Biochemist: The target is a TfoX C-terminal domain-containing protein: MDRLSKLPNIGKVLEEKLIDAGVKNADELKVIGSKEAFIKIKNIDDTSCYNMLCALEGAIQGVRWHELSQDIKQDLKFFFQSLK

The starting nanobody, numbered sequentially along its chain, is: ELQLVESGGGLVQAGGSLTVSCAASGRPISDLPMGWSRQAPGKERELVAGIIRNGYTYYADTVKGRFTISRDNAKNTLYLQMNSLKPEDTAMYYCAALDFPSPTRSKVYWGQGTQVTVSG

Co-folded model of the target and the binder:
């Protein structure tokens, strides 16, 4: 199983947040998706933000987060704003 | 490859109800983030509702309490139940899914849309 930190956008801090939230590796992150992973982190960490959500999706897609397509960014923003 | 086909649109009176459906083929949708968007004439497409793998649902403020997104995994179909419809809900309604590609990038898949017209 691949480590989370092998994915783009995921450094040591985000890897620790994912592991603390119960997302243990790259395969698990890809299975549950960026939005479920974000909710898990948000439940234990008030510092979660839109950029973190984009980083998670970019990691799953294998791209830097600001290279995500406009359609995906709009979808992520809608989801993030709905969580307020 | 995932394909999405919307149906169930039509003409309905203000205050009425309508369900639109999105039949998926090519792979199961049970683990995909999915949603509904709409586009009224002369306006940009806007997100209406979404559902993720674990069943969590979220909505635009303009439809909260009136619209319900749901998914029937056995039928591989996404639904949008629309109650208390207003003329402002008149739009082409599009189904969308985020799918994982093989070793390439994930992609947003769109249906062709189904027209909902609310007469007031």
């Amino acid at each position: 199983m691949d480590r989370l930190s092998k994915l783009p956008n995921i450094g040591k801090v985000l890897e620790e947040k994912l592991i603390d939230a119960g997302v243990k590796n790259a395969d698990e992150l890809k299975v549950i998706g960026s939005k479920e992973a974000f909710i898990k982190i948000k439940n234990i960490d008030d510092t979660s933000c839109y950029n973190m959500l984009c980083a998670l999706e970019g990691a799953i897609q294998g791209v830097r987060w600001h290279e995500l397509s406009q359609d995906i960014k709009q979808d992520l923003k809608f989801f993030f704003q709905s969580l307020k | 490859e995932l394909q999405l086909v919307e149906s169930g649109g039509g003409l309905v009176q203000a205050g009425g109800s309508l369900t639109v459906s999105c039949a998926a083929s090519g792979r199961p949708i049970s683990d995909l983030p999915m949603g509904w968007s709409r586009q009224a004439p002369g306006k940009e497409r806007e997100l209406v509702a979404g559902i993720i793998r674990n069943g969590y649902t979220y909505y635009a403020d303009t439809v909260k309490g009136r619209f319900t997104i749901s998914r029937d995994n056995a039928k591989n179909t996404l639904y949008l139940q629309m109650n208390s419809l207003k003329p402002e809900d008149t739009a082409m309604y599009y189904c969308a899914a985020l799918d994982f590609p093989s070793p390439t990038r994930s992609k947003v898949y769109w249906g062709q849309g189904t027209q909902v017209t609310v007469s007031g």

Structural biologist: All structures and binding effects here are computed predictions, not measurements.

Biochemist: Take Tyr58Val with Val108Leu. Binder Tyr58 hydrogen-bonds to target Lys35 and rests against Phe78, Phe79 and Ser82, while Val108 touches target Ile72. Does this give better affinity?

Structural biologist: No, much poorer predicted affinity, with no reliable pose. Valine is probably too small to cover those phenylalanines, though either change could be responsible.

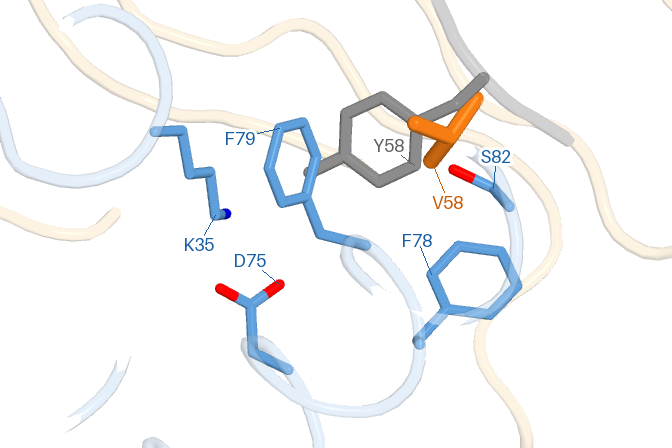
Tyr58Val laid onto the earlier pose, with the old side chain gray, the new one orange, and target residues including Lys35, Phe78 and Phe79 blue. Throughout, dashed lines are the polar contacts of just the one model drawn; the discussion ignores those that don't recur across predictions.

Biochemist: So if I introduce Ile52Leu, where isoleucine touches target Lys35 and Glu36, and Val108Ile, beside target Ile72, does binding go down?

Structural biologist: No, predicted binding goes up, making this candidate the incumbent. Leu52 keeps only target Lys35, while Ile108 reaches target Asp71 as well as Ile72. Its extra carbon may improve packing, but neither change is isolated.

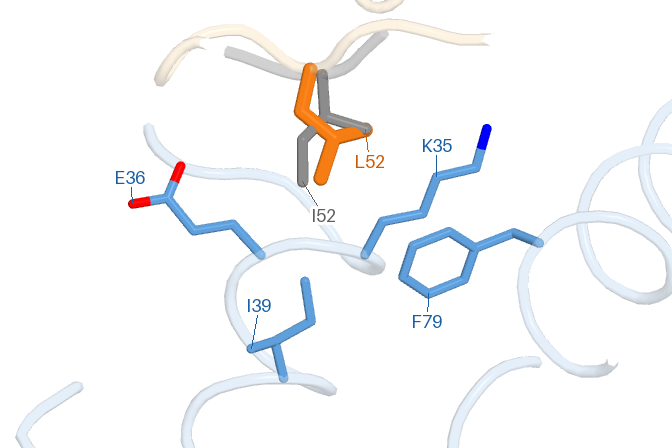
Ile52Leu beside target Lys35, Glu36, Ile39 and Phe79.

Biochemist: Consider Pro28Thr, Tyr56Phe and Phe100Ser. Binder Pro28 has no steady partner, Tyr56 touches target Ile39, Phe79 and Leu83, and Phe100 meets target Gln61. Is this variant predicted to bind more strongly?

Structural biologist: No, it appears to bind far more weakly. Phe56 loses target Phe79, and neither Thr28 nor Ser100 makes lasting contact. Reduced aromatic packing is a plausible cause.

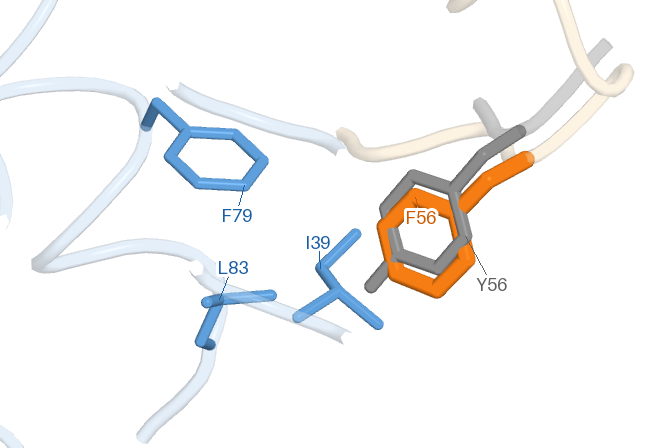
Tyr56Phe beside target Ile39, Phe79 and Leu83.

Biochemist: Would you expect Tyr56Leu and Phe100Tyr, at that same hydrophobic patch and target Gln61 respectively, to loosen the binder's hold?

Structural biologist: Yes, the predicted hold loosens greatly, and the binder's placement becomes uncertain. Leucine may be a poor substitute for the broad ring, or the added hydroxyl at 100 may not fit.

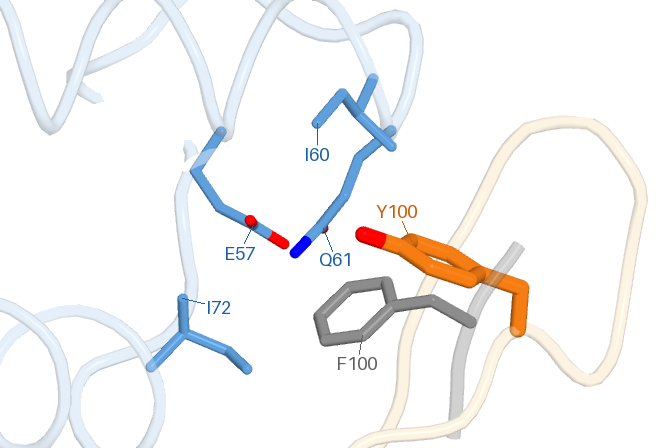
Phe100Tyr beside target Glu57, Ile60, Gln61 and Ile72.

Biochemist: Pro33Thr, Leu52Lys and Tyr58Lys replace residues that respectively graze, lean on and hydrogen-bond to target Lys35. Is that an upgrade over the incumbent?

Structural biologist: No, it's a large predicted downgrade. In a different pose, Lys58 touches target Lys84 and bonds to its backbone, while Thr33 and Lys52 merely brush that end of the target. Target Lys35 may repel the new lysines.

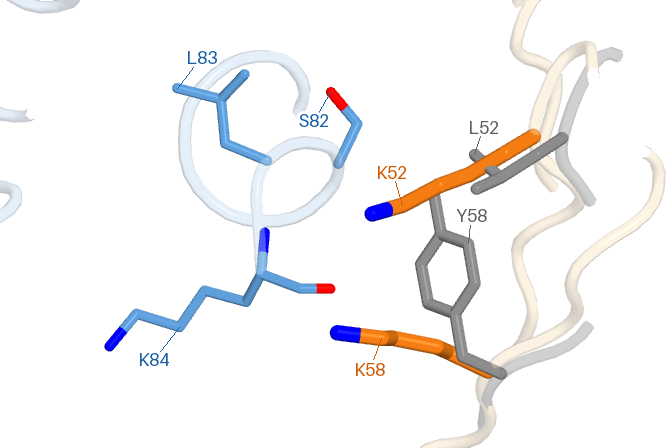
Tyr58Lys and Leu52Lys near target Ser82, Leu83 and Lys84, with the old binder laid onto the new pose.

Biochemist: Take Arg53Pro and Ser106Asp. Binder Arg53 salt-bridges target Glu36, touches Val31 and Ile32, and bonds to Val31's backbone; Ser106 touches target Gln61. Does this give better affinity than the incumbent's?

Structural biologist: No, computed affinity is much poorer, without a trustworthy pose. Proline cannot form the salt bridge and constrains the loop, which may hurt, as may the aspartate's charge.

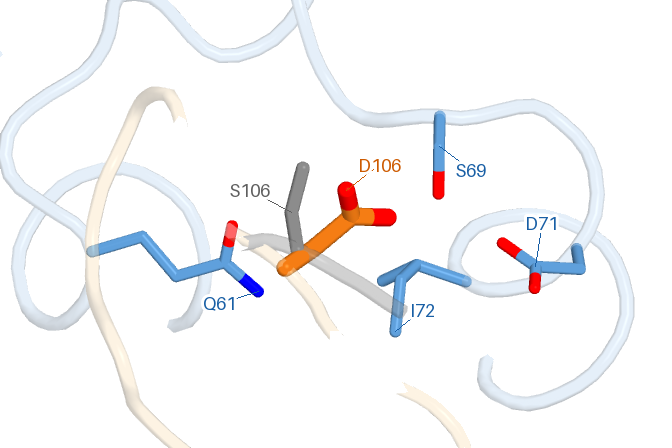
Ser106Asp laid onto the earlier pose, near target Gln61, Ser69, Asp71 and Ile72.

Biochemist: So if I introduce Asn54Ser, Phe100Ser and Pro101Tyr, where asparagine touches target Glu36, phenylalanine target Gln61 and proline nothing steadily, does binding go down?

Structural biologist: No, predicted binding rises sharply, and this becomes the incumbent. Ser54 hydrogen-bonds to target Glu36 through backbone and side chain, and Ser100 bonds to target Glu57. Tyr101 lies against target Lys30 and Ile60, bonding to Lys30's backbone. Binder Leu52 and Lys107 gain contacts, although Arg53 loses its salt bridge and target Ile32. Phe100Ser also appears in an earlier losing candidate, so its value probably depends on its companions.

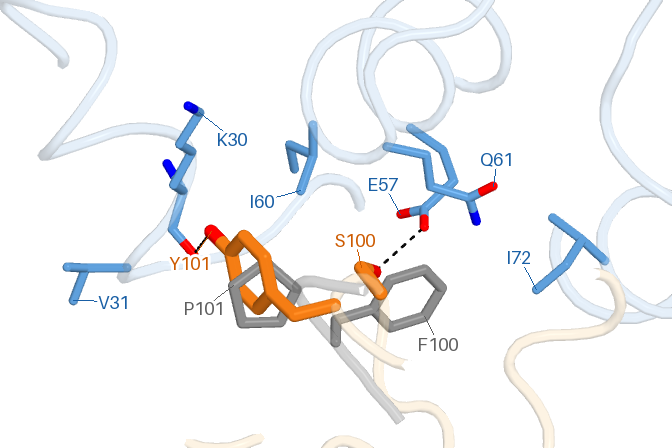
Phe100Ser and Pro101Tyr near target Lys30, Glu57, Ile60 and Gln61.

Biochemist: Ser54Lys replaces the serine bonded to target Glu36, and Ser106Tyr one that skims target Ser69, Asp71 and Ile72. Is this variant predicted to bind more strongly?

Structural biologist: No, it appears far weaker, and no convincing pose emerges. One or both sites may lack room for a large side chain.

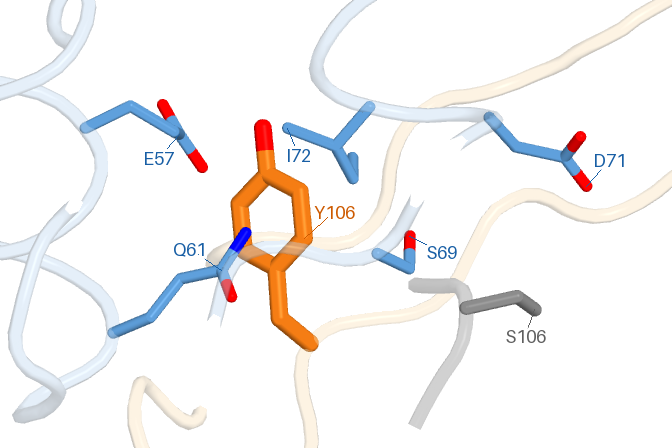
Ser106Tyr laid onto the earlier pose, near target Gln61, Ser69, Asp71 and Ile72.

Biochemist: Would you expect Ser54His and Ser100Lys, replacing the partners of target Glu36 and Glu57, to loosen the hold?

Structural biologist: Yes, the modelled hold loosens greatly. His54 only grazes target Glu36, Lys100 finds no steady partner, and binder Tyr101 loses its packing, though Arg53 regains its salt bridge. These glutamates seem to suit small hydroxyl groups better than bulky or basic replacements.

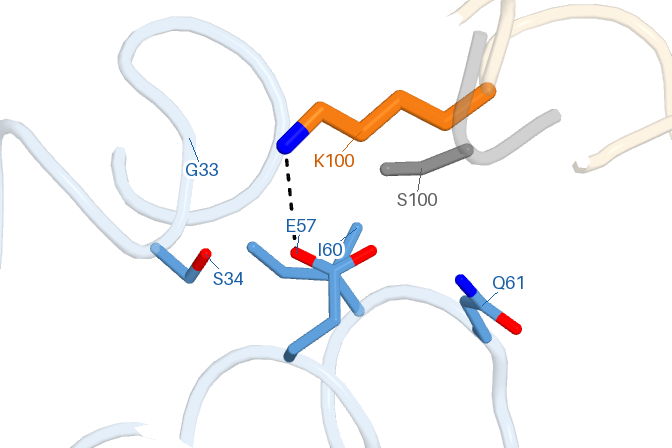
Ser100Lys near target Glu57, Ile60 and Gln61.

Biochemist: Tyr58Phe and Ser100Leu remove hydroxyls from the partners of target Lys35 and Glu57, and Lys107Arg replaces a lysine lying on target Gln61 and Ile72. Is that an upgrade?

Structural biologist: No, it's a steep predicted downgrade, with no dependable pose. Lost hydrogen bonds could explain it, but the arginine's share is unknown.

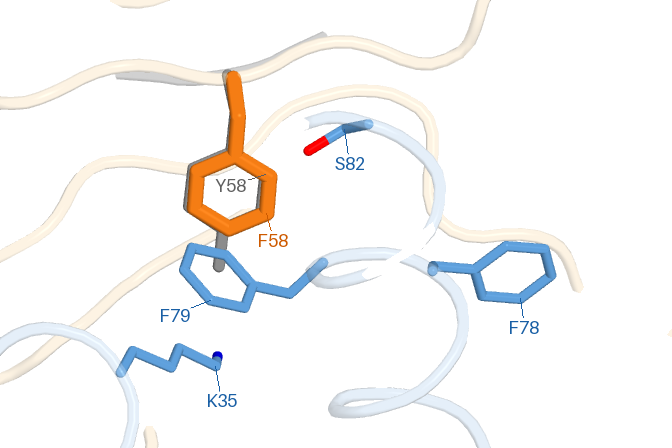
Tyr58Phe beside target Lys35, Phe78, Phe79 and Ser82.

Biochemist: Arg53Phe replaces a residue whose backbone bonds to target Glu36, and Arg105Leu one bonded to target Glu67's backbone. Does this give better affinity?

Structural biologist: No, poorer predicted affinity. Phe53 rests against target Glu36 without the bond, Leu105 has no stable contact, and binder Lys64 sits near target Lys84. Lost bonds and charge repulsion may both contribute.

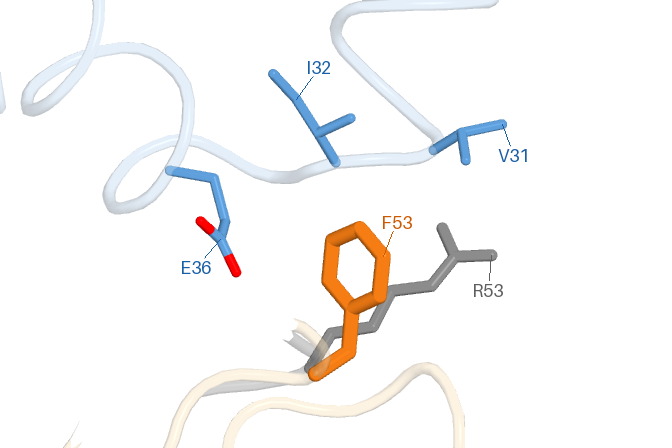
Arg53Phe beside target Val31, Ile32 and Glu36.

Biochemist: Consider Pro33Tyr, Arg53Lys and Tyr101Trp, where proline grazes target Lys35, arginine bonds to target Glu36, and tyrosine covers target Lys30 and Ile60. Is this variant predicted to bind more strongly?

Structural biologist: No, it appears much weaker. Tyr33 touches target Lys35 and bonds to target Ser34's backbone, and Lys53 keeps the backbone bond. But Trp101 makes no steady contact and Ser100 loses target Glu57, which likely outweighs the gains.

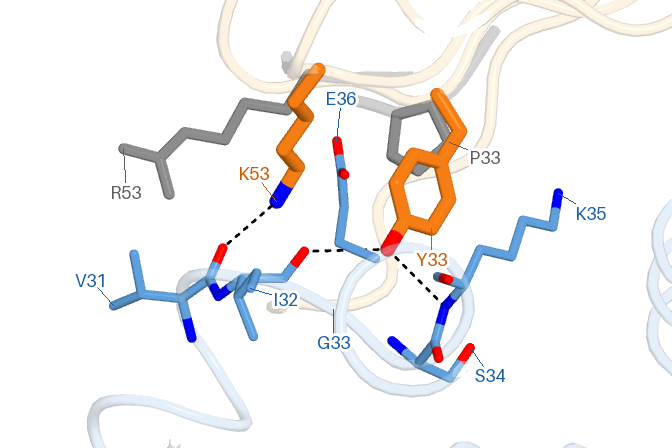
Pro33Tyr and Arg53Lys near target Ser34, Lys35 and Glu36.

Biochemist: Would you expect Leu52Glu, where leucine touches target Lys35 and Glu36, and Ser100Thr, where serine bonds to target Glu57, to loosen the hold?

Structural biologist: Yes, it loosens in the prediction. Glu52 salt-bridges target Lys35, but the pose shifts, and binder Ser54 and Thr100 lack the bonds to the glutamates. Repulsion from target Glu36, or threonine's extra methyl, may be the cause.

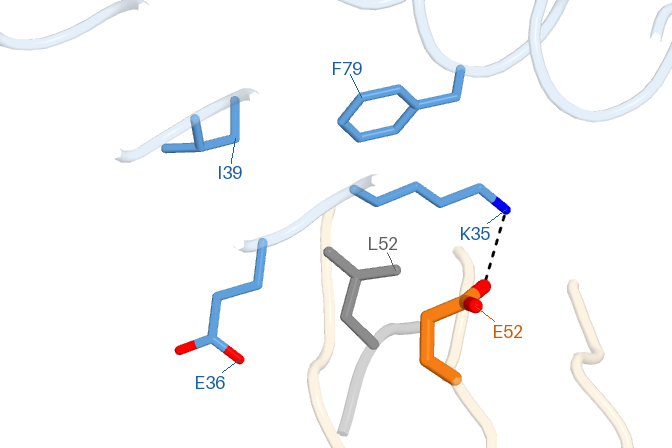
Leu52Glu beside target Lys35, Glu36, Ile39 and Phe79.

Biochemist: Is Ser54Lys with Ser100Val, again replacing the serines bonded to target Glu36 and Glu57, an upgrade?

Structural biologist: No, it's a major predicted downgrade, and the pose is unresolved. Valine's side chain cannot hydrogen-bond, and lysine may be too long despite its complementary charge.

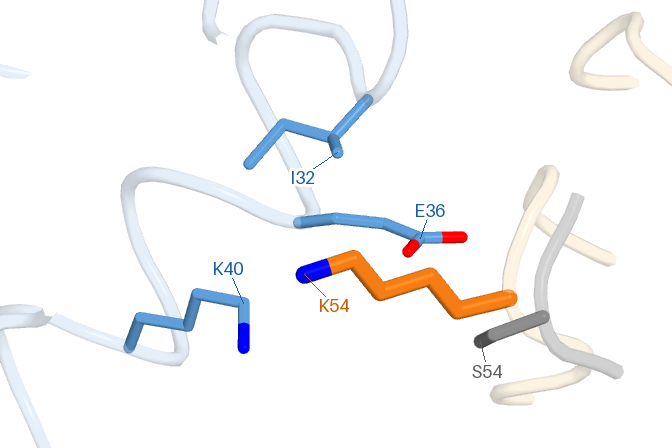
Ser54Lys laid onto the earlier pose, near target Ile32, Glu36 and Lys40.

Biochemist: Arg53Tyr, Tyr58Asp and Lys107Pro alter the respective partners of target Glu36, of Lys35 and the phenylalanines, and of Gln61 and Ile72. Does this give better affinity?

Structural biologist: No, expected affinity is far poorer, with no credible placement. Aspartate probably suits the aromatic patch badly, and proline may distort CDR3.

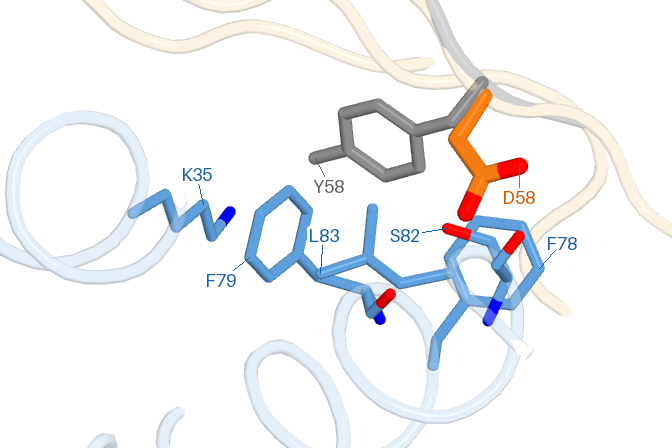
Tyr58Asp laid onto the earlier pose, near target Lys35, Phe78 and Phe79.

Biochemist: So if I introduce Ser54Ile, Tyr59Arg and Ser106Thr, where Ser54 bonds to target Glu36, Tyr59 brushes target Phe78 and Ser82, and Ser106 skims the target around Asp71, does binding go down?

Structural biologist: Yes, predicted binding drops sharply. Thr106 bonds to target Glu57 and Gln61, and Arg59 stays peripheral. Ile54 touches target Glu36 without bonding, while Tyr101 loses target Ile60 and Lys107 target Gln61. The new bonds apparently cannot compensate.

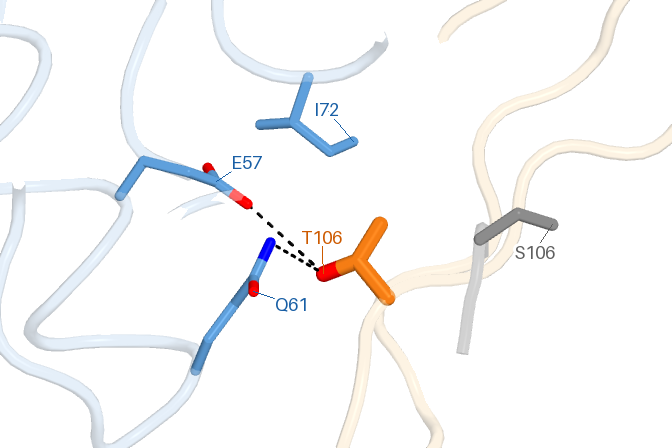
Ser106Thr near target Glu57, Gln61 and Ile72, with the old binder laid onto the new pose.

Biochemist: Which candidate is best overall?

Structural biologist: The one carrying Ile52Leu, Asn54Ser, Phe100Ser, Pro101Tyr and Val108Ile, which has a confidently modelled interface and is predicted to bind far better than the start: ELQLVESGGGLVQAGGSLTVSCAASGRPISDLPMGWSRQAPGKERELVAGILRSGYTYYADTVKGRFTISRDNAKNTLYLQMNSLKPEDTAMYYCAALDSYSPTRSKIYWGQGTQVTVSG

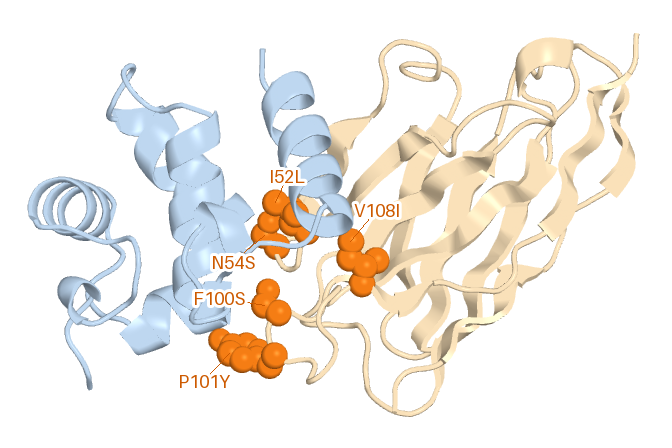
The final complex, with the target pale blue, the binder pale orange and the changed side chains as orange spheres.

Biochemist: What does this target want from a binder?

Structural biologist: The predictions favor tyrosines on its hydrophobic surfaces: binder Tyr56 on target Ile39 and Leu83, Tyr58 on target Phe78 and Phe79 with a bond to Lys35, and Tyr101 on target Ile60 and Lys30. They favor small hydrogen-bonding serines at binder 54 and 100, facing target Glu36 and Glu57. Binder Leu52, Lys107 and Ile108 add packing, while Arg53 and Arg105 add hydrogen bonds.

They disfavor enlarging those serines, replacing those tyrosines or putting charge at 52, and a new salt bridge does not appear to repay lost hydrogen bonds. Since every candidate combines changes, these preferences for single positions remain inferences.